Editing a nanobody against a PadR family regulator

A tryptophan on one of the target's strands presented a broad aromatic face, flanked by a proline-rich loop on one side and a helix on the other. It belonged to a PadR family transcriptional regulator from Brevundimonas sp., and the binder was a nanobody.

Target sequence: MNPFPRKPSAQTCLVLEALAGAGADPLYGLEIAARTKLKSGTLYPILARLSDRGLVEGEWLQPERPGRPPRHAYRLSAAGRKAVEELRKRGERSINLELAGQMT

Starting nanobody: QVKLQESGGGLVQPGGSLRLSCASSVPISSIPWMGWYRQAPGKQRELVAGIWNSGSPNYADSVKGRFTISRDDAKNTVFLQMNSLTTEDTAVYYCNAILLVRPMEYDYWGQGTQVTVSS

Predicted starting complex, target first:
């Protein structure tokens, strides 16, 4: 099933792109907020909805160094990565038109 | 702002016992992780013992069987019972708490309490 039968909000797209840009690495909430410029009150409902759809996963990470506490982070699931790829295909036509205009 | 107040440190002979307390200014029942860390002179800080809000503890190998971490939600306090102390346990002990106000997490540390094991 297509998890985004309609284009998601601009804010949701920002969150998806931030997580996708990290590749396989999860991001802390602070990192997502910094990359998206979204406040926590906006960011959490988006992450919660994406998690409910199975597109985002939260996890507690064990630190690599023994003097650091565990930290909570988020990543795209396999379905989330596929959904972002599909959204990028939809946006490539629009992005290509913008790039052509900027080259004038 | 969360404040963590350590107490219970001091000077003790080898083989002795100490009990550290970390009192929180906020309810610990909603704090996912609280832990004790220590740093000896010239060494990196290391985990001693931590406890999840589920009650599940996590111990460094060097203290297993000698130290016990526990929590008392009614007192908003986490305890570290330290038995069979050796000079290798001499360090400043720090209390840590990780609050999760989703999606943000906040990292709090106490000022530390000195534990000195010396004959």
């Amino acid at each position: 099933m297509n998890p985004f039968p309609r284009k998601p909000s601009a804010q949701t797209c920002l969150v998806l792109e931030a997580l996708a840009g990290a590749g396989a690495d999860p991001l802390y909430g602070l990192e997502i907020a910094a990359r998206t410029k979204l406040k926590s009150g906006t960011l959490y409902p988006i992450l919660a909805r994406l998690s409910d759809r199975g597109l985002v996963e939260g996890e507690w990470l064990q630190p690599e160094r023994p003097g650091r506490p565990p930290r909570h982070a988020y990543r795209l699931s396999a379905a989330g990565r596929k959904a972002v790829e599909e959204l990028r295909k939809r946006g490539e036509r629009s992005i290509n038109l913008e790039l052509a205009g900027q080259m004038t | 702002q969360v404040k963590l107040q350590e107490s219970g440190g001091g000077l003790v002979q080898p083989g002795g016992s100490l009990r550290l307390s970390c009192a929180s200014s906020v309810p610990i029942s909603s704090i996912p992780w609280m832990g004790w860390y220590r740093q000896a002179p010239g060494k990196q800080r290391e985990l001693v013992a931590g406890i999840w809000n589920s009650g599940s503890p996590n111990y460094a190998d060097s203290v297993k069987g000698r130290f016990t971490i526990s929590r008392d939600d009614a007192k908003n306090t986490v305890f570290l019972q330290m038995n069979s102390l050796t000079t290798e346990d001499t360090a400043v002990y720090y209390c840590n708490a990780i609050l999760l106000v989703r999606p943000m997490e906040y990292d709090y540390w106490g000022q530390g309490t000195q534990v000195t094991v010396s004959s």

All structures and effects on binding were computed estimates, and none was tested experimentally. Residues were numbered sequentially along each chain, without an antibody numbering scheme. Each mutant was made from the best design so far, called the parent.

At the start, the binder's Pro32, Trp52, Ile98 and Leu100 surrounded that tryptophan, target Trp60. The binder's Trp33 and several framework residues met the target loop from Pro66 to Pro70, while the tip of CDR3 reached target Tyr44 and Tyr74.

Binding by the Ile98Leu/Pro103Ile mutant was predicted to trail the parent's by far. In CDR3, Ile98 had rested on target Trp60 and Pro69, and Pro103 on target Ser40, Leu43, Tyr44 and Tyr74. The mutant had no reliable pose, so its contacts could not be read. Isoleucine branches close to the backbone and may have fitted poorly at the loop tip.

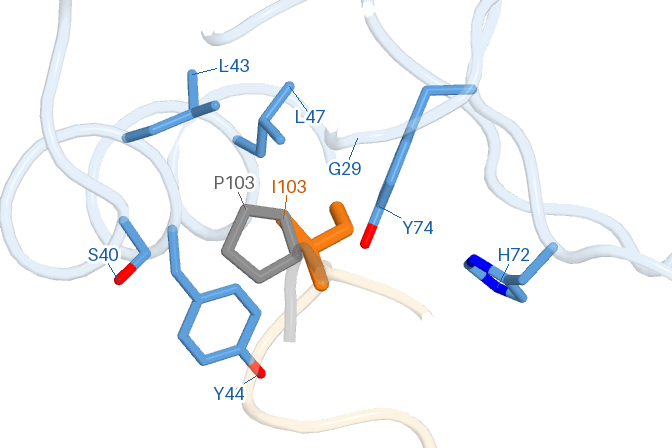
Pro103Ile on the parent's pose near target Leu43, Tyr44 and Tyr74, with the old side chain gray, the new one orange and target residues blue. Dashes in these pictures mark polar contacts in a single prediction; the description keeps to bonds found in a majority of the models.

With Trp52Phe/Leu100Ser/Pro103Leu, the binder likely ranked far below the parent. No convincing complex emerged. Trp52 in CDR2 had covered target Trp60 and Pro70, and Leu100 had touched target Trp60 and His72. Shrinking both plausibly left too little nonpolar surface against the tryptophan, though the loop tip also changed.

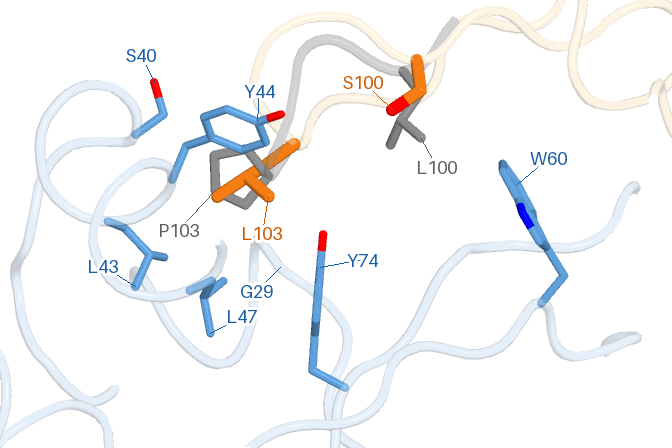
Pro103Leu and Leu100Ser near target Tyr44, Trp60 and Tyr74.

Leu100His/Pro103Ser gave a binder predicted to be looser than the parent. His100 kept the leucine's partners and hydrogen-bonded to target His72 and Tyr74. Ser103 made a backbone hydrogen bond to Tyr74 but lost the proline's other contacts, while binder Asp107 gained a salt bridge to target Arg71. Polar groups must shed water to pair up, so these bonds may not have repaid the lost packing.

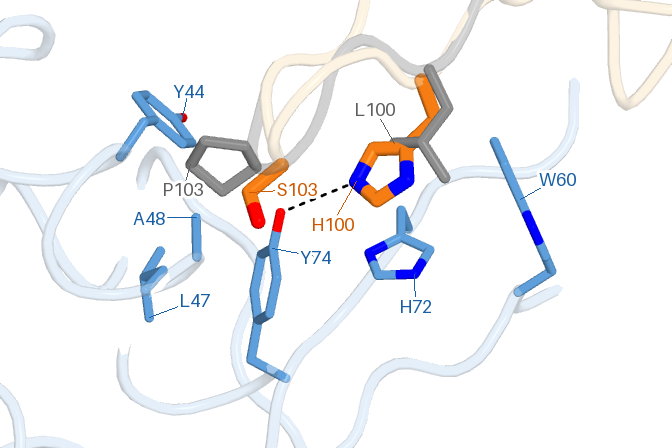
Pro103Ser and Leu100His near target Trp60, His72 and Tyr74, with the parent laid onto the new pose.

Modelled binding by Trp52Tyr/Arg102Lys fell far short of the parent's. Tyrosine kept an aromatic ring at 52, and lysine kept the charge of Arg102, which had lain against target Tyr44. Even so, the mutant could not be placed with confidence. Ring size or arginine's flat end group may have mattered.

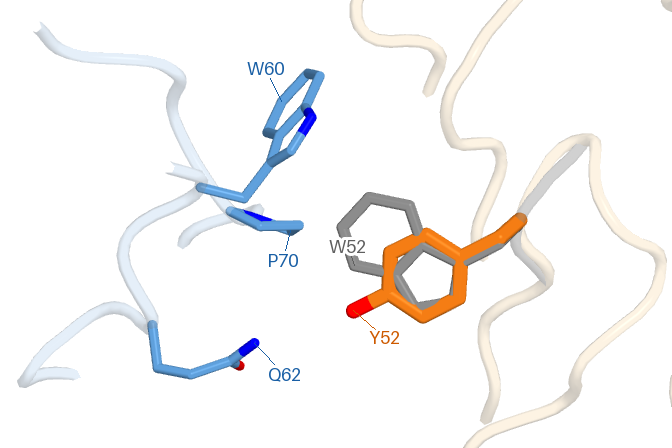
Trp52Tyr on the parent's pose near target Trp60, Gln62 and Pro70.

With Pro103Val/Glu105Gly, the binder was expected to rank well below the parent. Glu105 had formed a salt bridge with target Arg71 and a hydrogen bond to the backbone of target His72. Glycine could supply neither, and gaining it while losing a proline probably made CDR3 floppier. The pose was left uncertain.

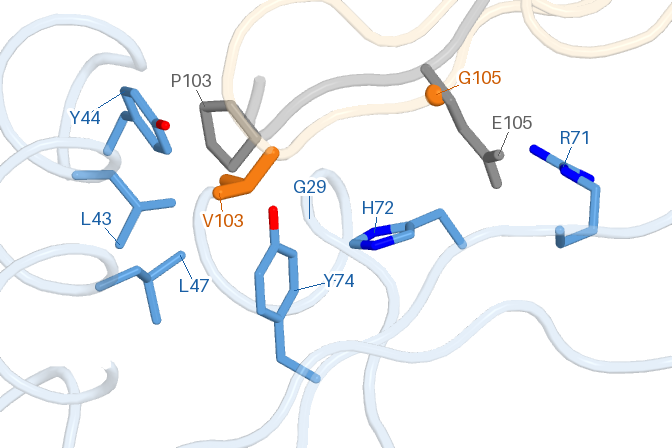
Pro103Val and Glu105Gly on the parent's pose near target Tyr44, Arg71 and His72.

Trp52Met/Leu99Gly came out far looser than the parent in the prediction. Again no dependable pose was found. Leu99 had made no steady target contact, so suspicion fell on position 52, where a flexible chain replaced the broad ring against target Trp60 and Pro70.

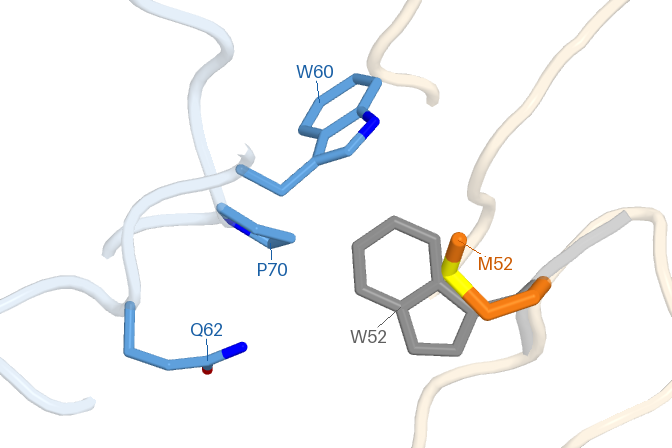
Trp52Met on the parent's pose near target Trp60, Gln62 and Pro70.

Binding by Trp52Met/Leu100Met/Met104Ile was predicted to lag far behind the parent's. Two binder residues bordering target Trp60 changed, as did Met104, which had touched target Leu30. All three stayed hydrophobic, yet the complex was unresolved, suggesting that shape mattered too.

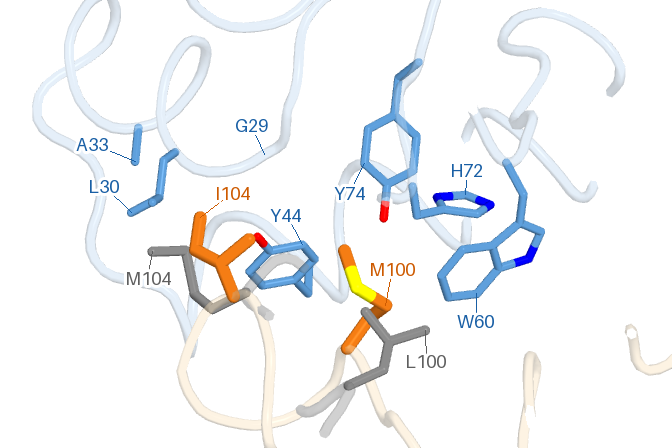
Leu100Met and Met104Ile near target Leu30, Trp60 and His72.

With Ile98Asn/Met104Ala, the binder likely stood far below the parent. The modelling settled on no pose. Asparagine would have brought a polar amide to the nonpolar faces of target Trp60 and Pro69, and alanine was probably too short to reach target Leu30.

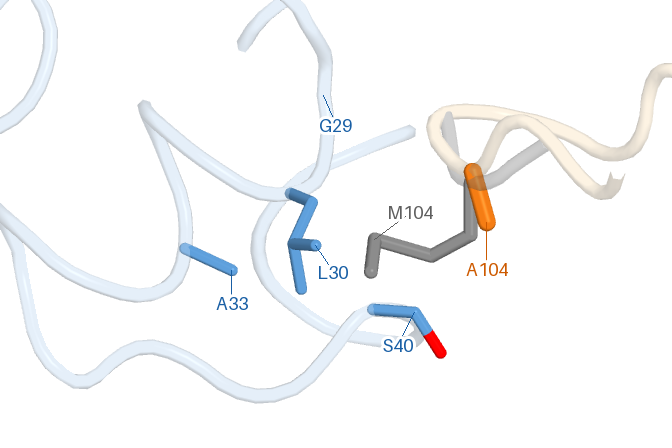
Met104Ala on the parent's pose near target Leu30, Ala33 and Ser40.

Arg102Lys/Glu105Tyr was computed to bind far more loosely than the parent. It exchanged the arginine beside target Tyr44 and put a bulky neutral ring where an acid had paired with target Arg71. Without a trustworthy pose, the two effects could not be separated.

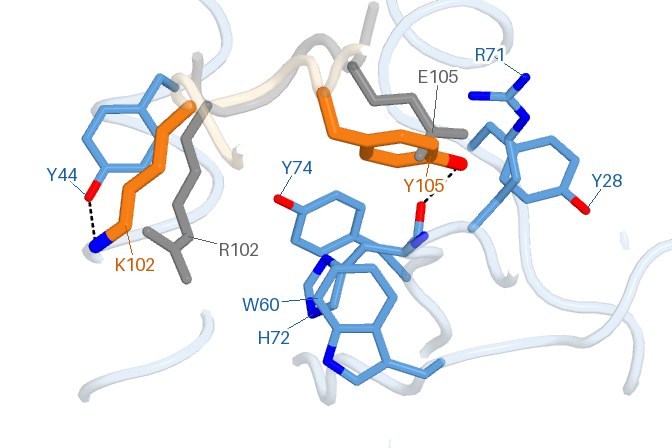
Glu105Tyr and Arg102Lys near target Tyr44, Arg71 and His72.

Predicted binding by Asn96Phe/Leu100Ile was far weaker than the parent's. This mutant also lacked a clear placement. Asn96, at the base of CDR3, had touched target Pro69, where phenylalanine may have been too large. Isoleucine would also have reshaped the contact with target Trp60 and His72.

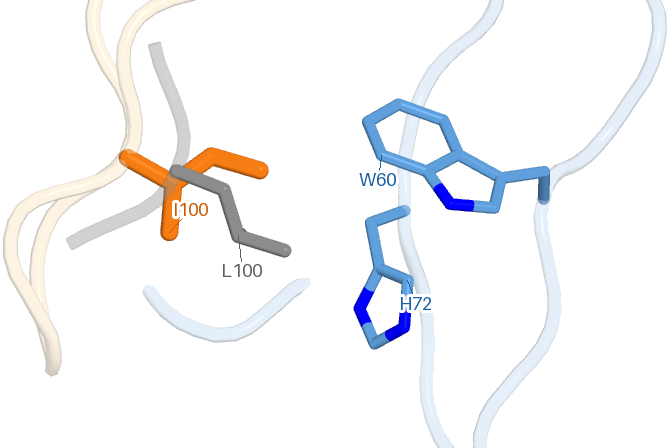
Leu100Ile on the parent's pose near target Trp60 and His72.

With Asn58Asp/Ile98Leu/Pro103Met, the binder was predicted to rank above the parent. Position 58 in CDR2, previously without a steady partner, now hydrogen-bonded to target Gln62. Leu98 added target Pro70 to Trp60 and Pro69. Met103 left the proline's site for target Leu47, Ala48 and Ser51, kept touching Tyr74 and bonded to it through the backbone. Binder Arg45 lost its backbone-to-backbone bond with target Gly67. A long, unbranched side chain seemed to suit the helix face, although no edit was tested alone. All three were carried forward.

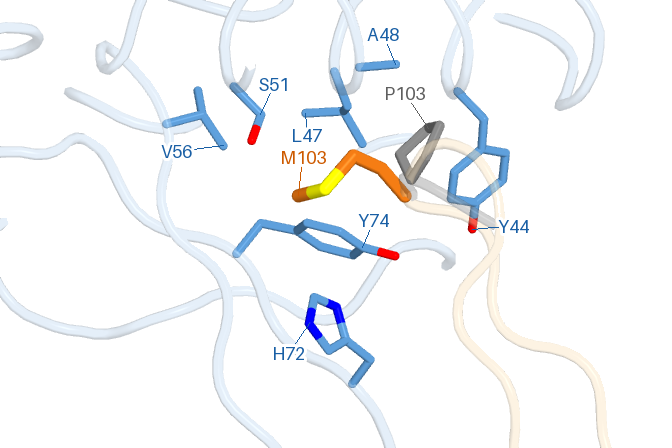
Pro103Met near target Leu47, Ala48, Ser51 and Tyr74, with the parent laid onto the new pose.

Asn53Arg/Leu99Gly gave a binder expected to be tighter than this parent. Position 53 had no steady contact before or after, and position 99 only grazed target Trp60 in both. Binder Trp52 gained packing against target Gln62, but the contacts did not really explain the result. Glycine may have let CDR3 settle more easily. This mutant became the parent.

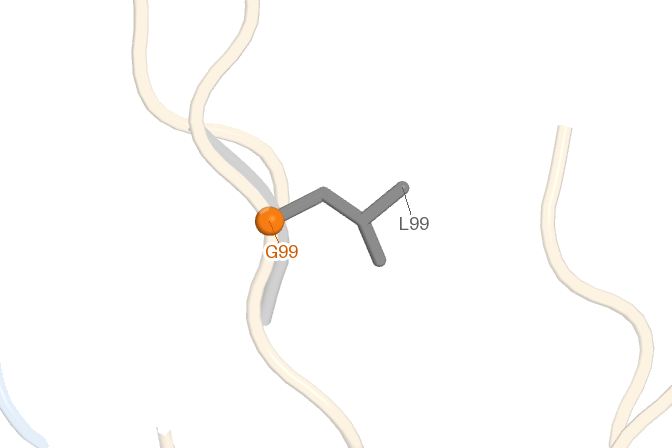
Leu99Gly, with no target residue close enough to be drawn.

Binding by Leu98Ile/Leu100Met/Met103Pro was modelled as falling far below the parent's. No credible pose remained. Two edits restored starting residues, giving up Met103's reach along the target helix and the backbone NH that proline lacks. The third altered the leucine against target Trp60 and His72.

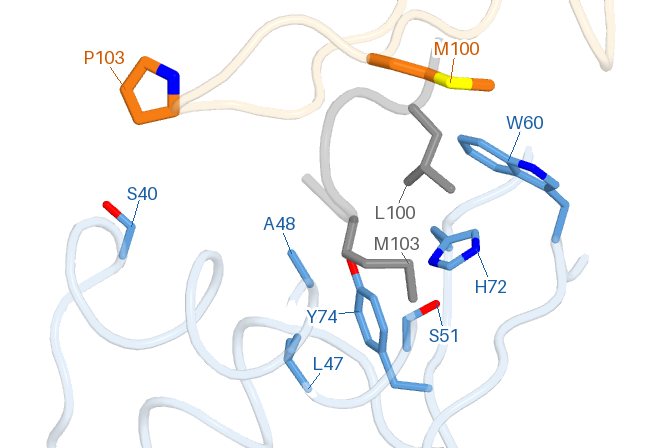
Met103Pro and Leu100Met on the parent's pose near target Leu47, Trp60 and Tyr74.

With Leu98Pro/Leu100Tyr, the binder likely ranked far beneath the parent. Both leucines had packed against target Trp60, and their replacements yielded no firm pose. Proline may have distorted the CDR3 backbone, and tyrosine may have crowded target His72.

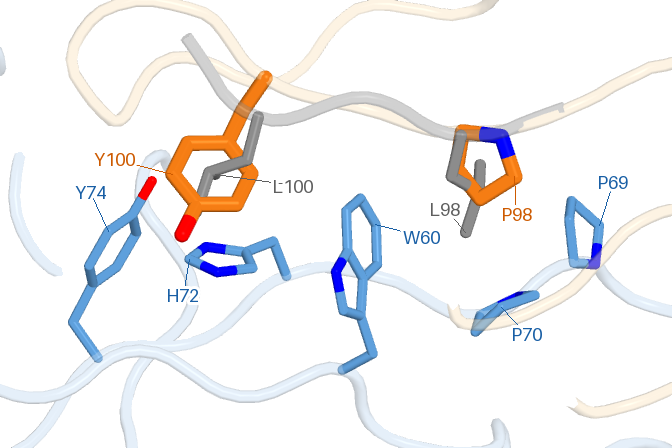
Leu100Tyr and Leu98Pro near target Trp60, Pro70 and His72.

Leu98Trp/Asp107Gly was predicted to be a much looser binder than the parent. Its position on the target was undetermined. Asp107 had only brushed target Pro69, whereas Leu98 had sat among target Trp60, Pro69 and Pro70, a space perhaps too small for tryptophan.

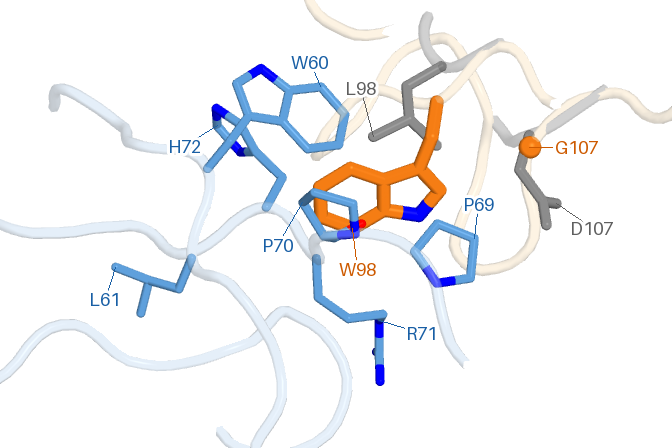
Leu98Trp and Asp107Gly on the parent's pose near target Trp60, Pro69 and Pro70.

Computed binding by Glu105Pro/Tyr106Val surpassed the parent's. Pro105 gave up the salt bridge to target Arg71 and the bond to His72's backbone, but kept packing on target Trp60 and His72 and added Tyr44. Position 106 had no steady contact either way. Along the target loop, binder Trp33 gained Pro69 and binder Leu47 gained Gly67 and Arg68, while binder Tyr37 and Trp109 lost Pro69. Unlike glycine or tyrosine, proline may have stiffened CDR3 while fitting compactly among the rings. Both edits were kept.

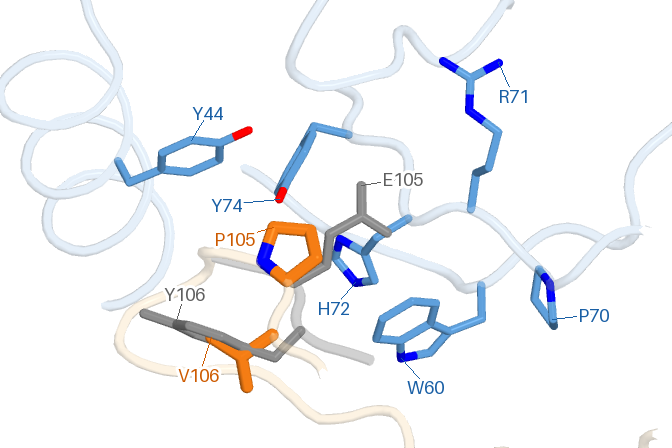
Glu105Pro and Tyr106Val near target Tyr44, Trp60, Arg71 and His72.

With Pro32Tyr/Tyr59Ser/Gly99Leu, the binder was expected to rank below the parent. Tyr32 in CDR1 still met target Trp60, Leu99 merely grazed it, and Ser59 lost a faint contact with target Gly67. Binder Trp33 and Leu47 lost their recent gains, while binder Tyr37 picked up target Gly67, and binder Asn96 and Leu98 picked up Pro69. This reshuffling did not single out a cause.

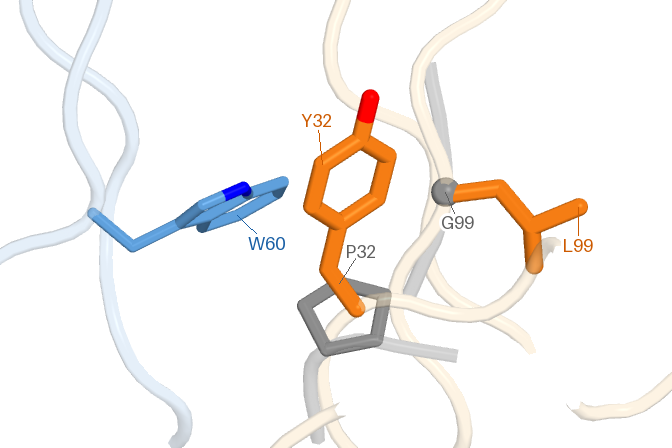
Pro32Tyr and Gly99Leu near target Trp60.

Trp33Met/Met103Trp gave a binder predicted to be far looser than the parent. Met33 held target Pro70 but lost Pro69. Trp103 kept target Ala48, Ser51 and Tyr74, including the backbone bond, but traded target Leu47 for Gly58 and His72. Binder Trp52 also lost a hydrogen bond to target Gln62. The bulky ring may have shifted the binder, or the thinner cover on the prolines may have been costly.

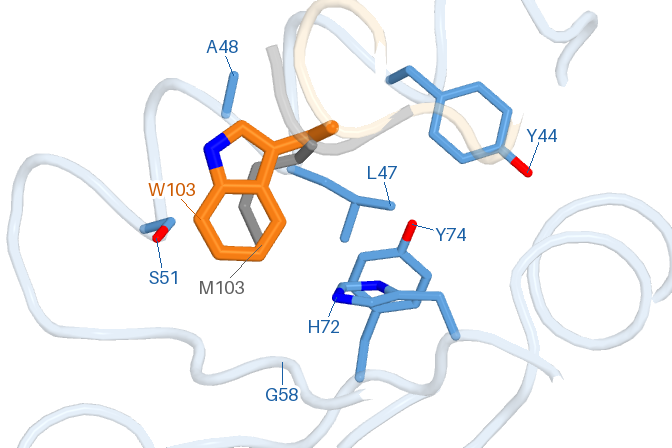
Met103Trp near target Leu47, Ser51, Gly58, His72 and Tyr74.

The best design overall therefore carried Asn53Arg/Asn58Asp/Ile98Leu/Leu99Gly/Pro103Met/Glu105Pro/Tyr106Val. It was predicted to bind far better than the starting nanobody, with a confidently modelled interface.

Final nanobody: QVKLQESGGGLVQPGGSLRLSCASSVPISSIPWMGWYRQAPGKQRELVAGIWRSGSPDYADSVKGRFTISRDDAKNTVFLQMNSLTTEDTAVYYCNALGLVRMMPVDYWGQGTQVTVSS

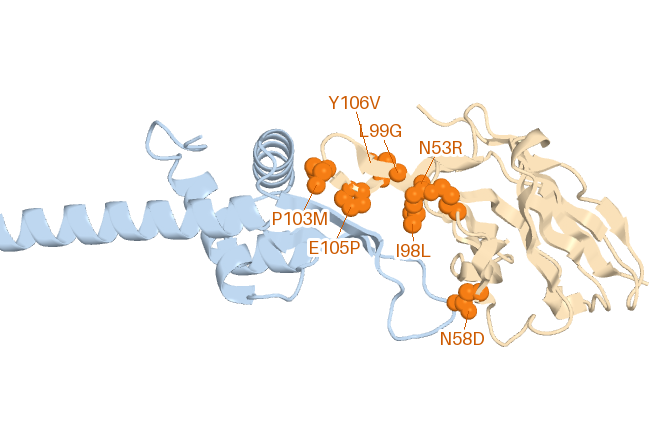
The final complex, with the target pale blue, the binder pale orange and side chains that differ from the start as orange spheres.

For this target, the predictions favored a close nonpolar fit around its Trp60, supplied by the binder's Pro32, Trp52, Leu98, Leu100 and Pro105. The target loop was covered by the binder's Trp33, Leu47 and Trp52, the last also hydrogen-bonding to target Gln62, while binder Asp58 ended up bonded to the backbone of target Gly67. On the helix side, the preferred arrangement had a long, flexible methionine at binder position 103 against target Leu47, Ala48, Ser51 and Tyr74, with binder Arg102 on Ala48 and binder Met104 on Tyr44. Glycine at 99 and proline at 105 accompanied predicted gains, and the salt bridge to target Arg71 appeared dispensable.

The predictions disfavored every mutant that replaced binder Trp52 or Leu100, as well as those with polar, proline or bulky residues at 98, and small polar, branched or bulky aromatic residues at 103. Because edits always came in groups, these preferences remained inferences, but together they favored well-fitted packing over extra hydrogen bonds or sheer size.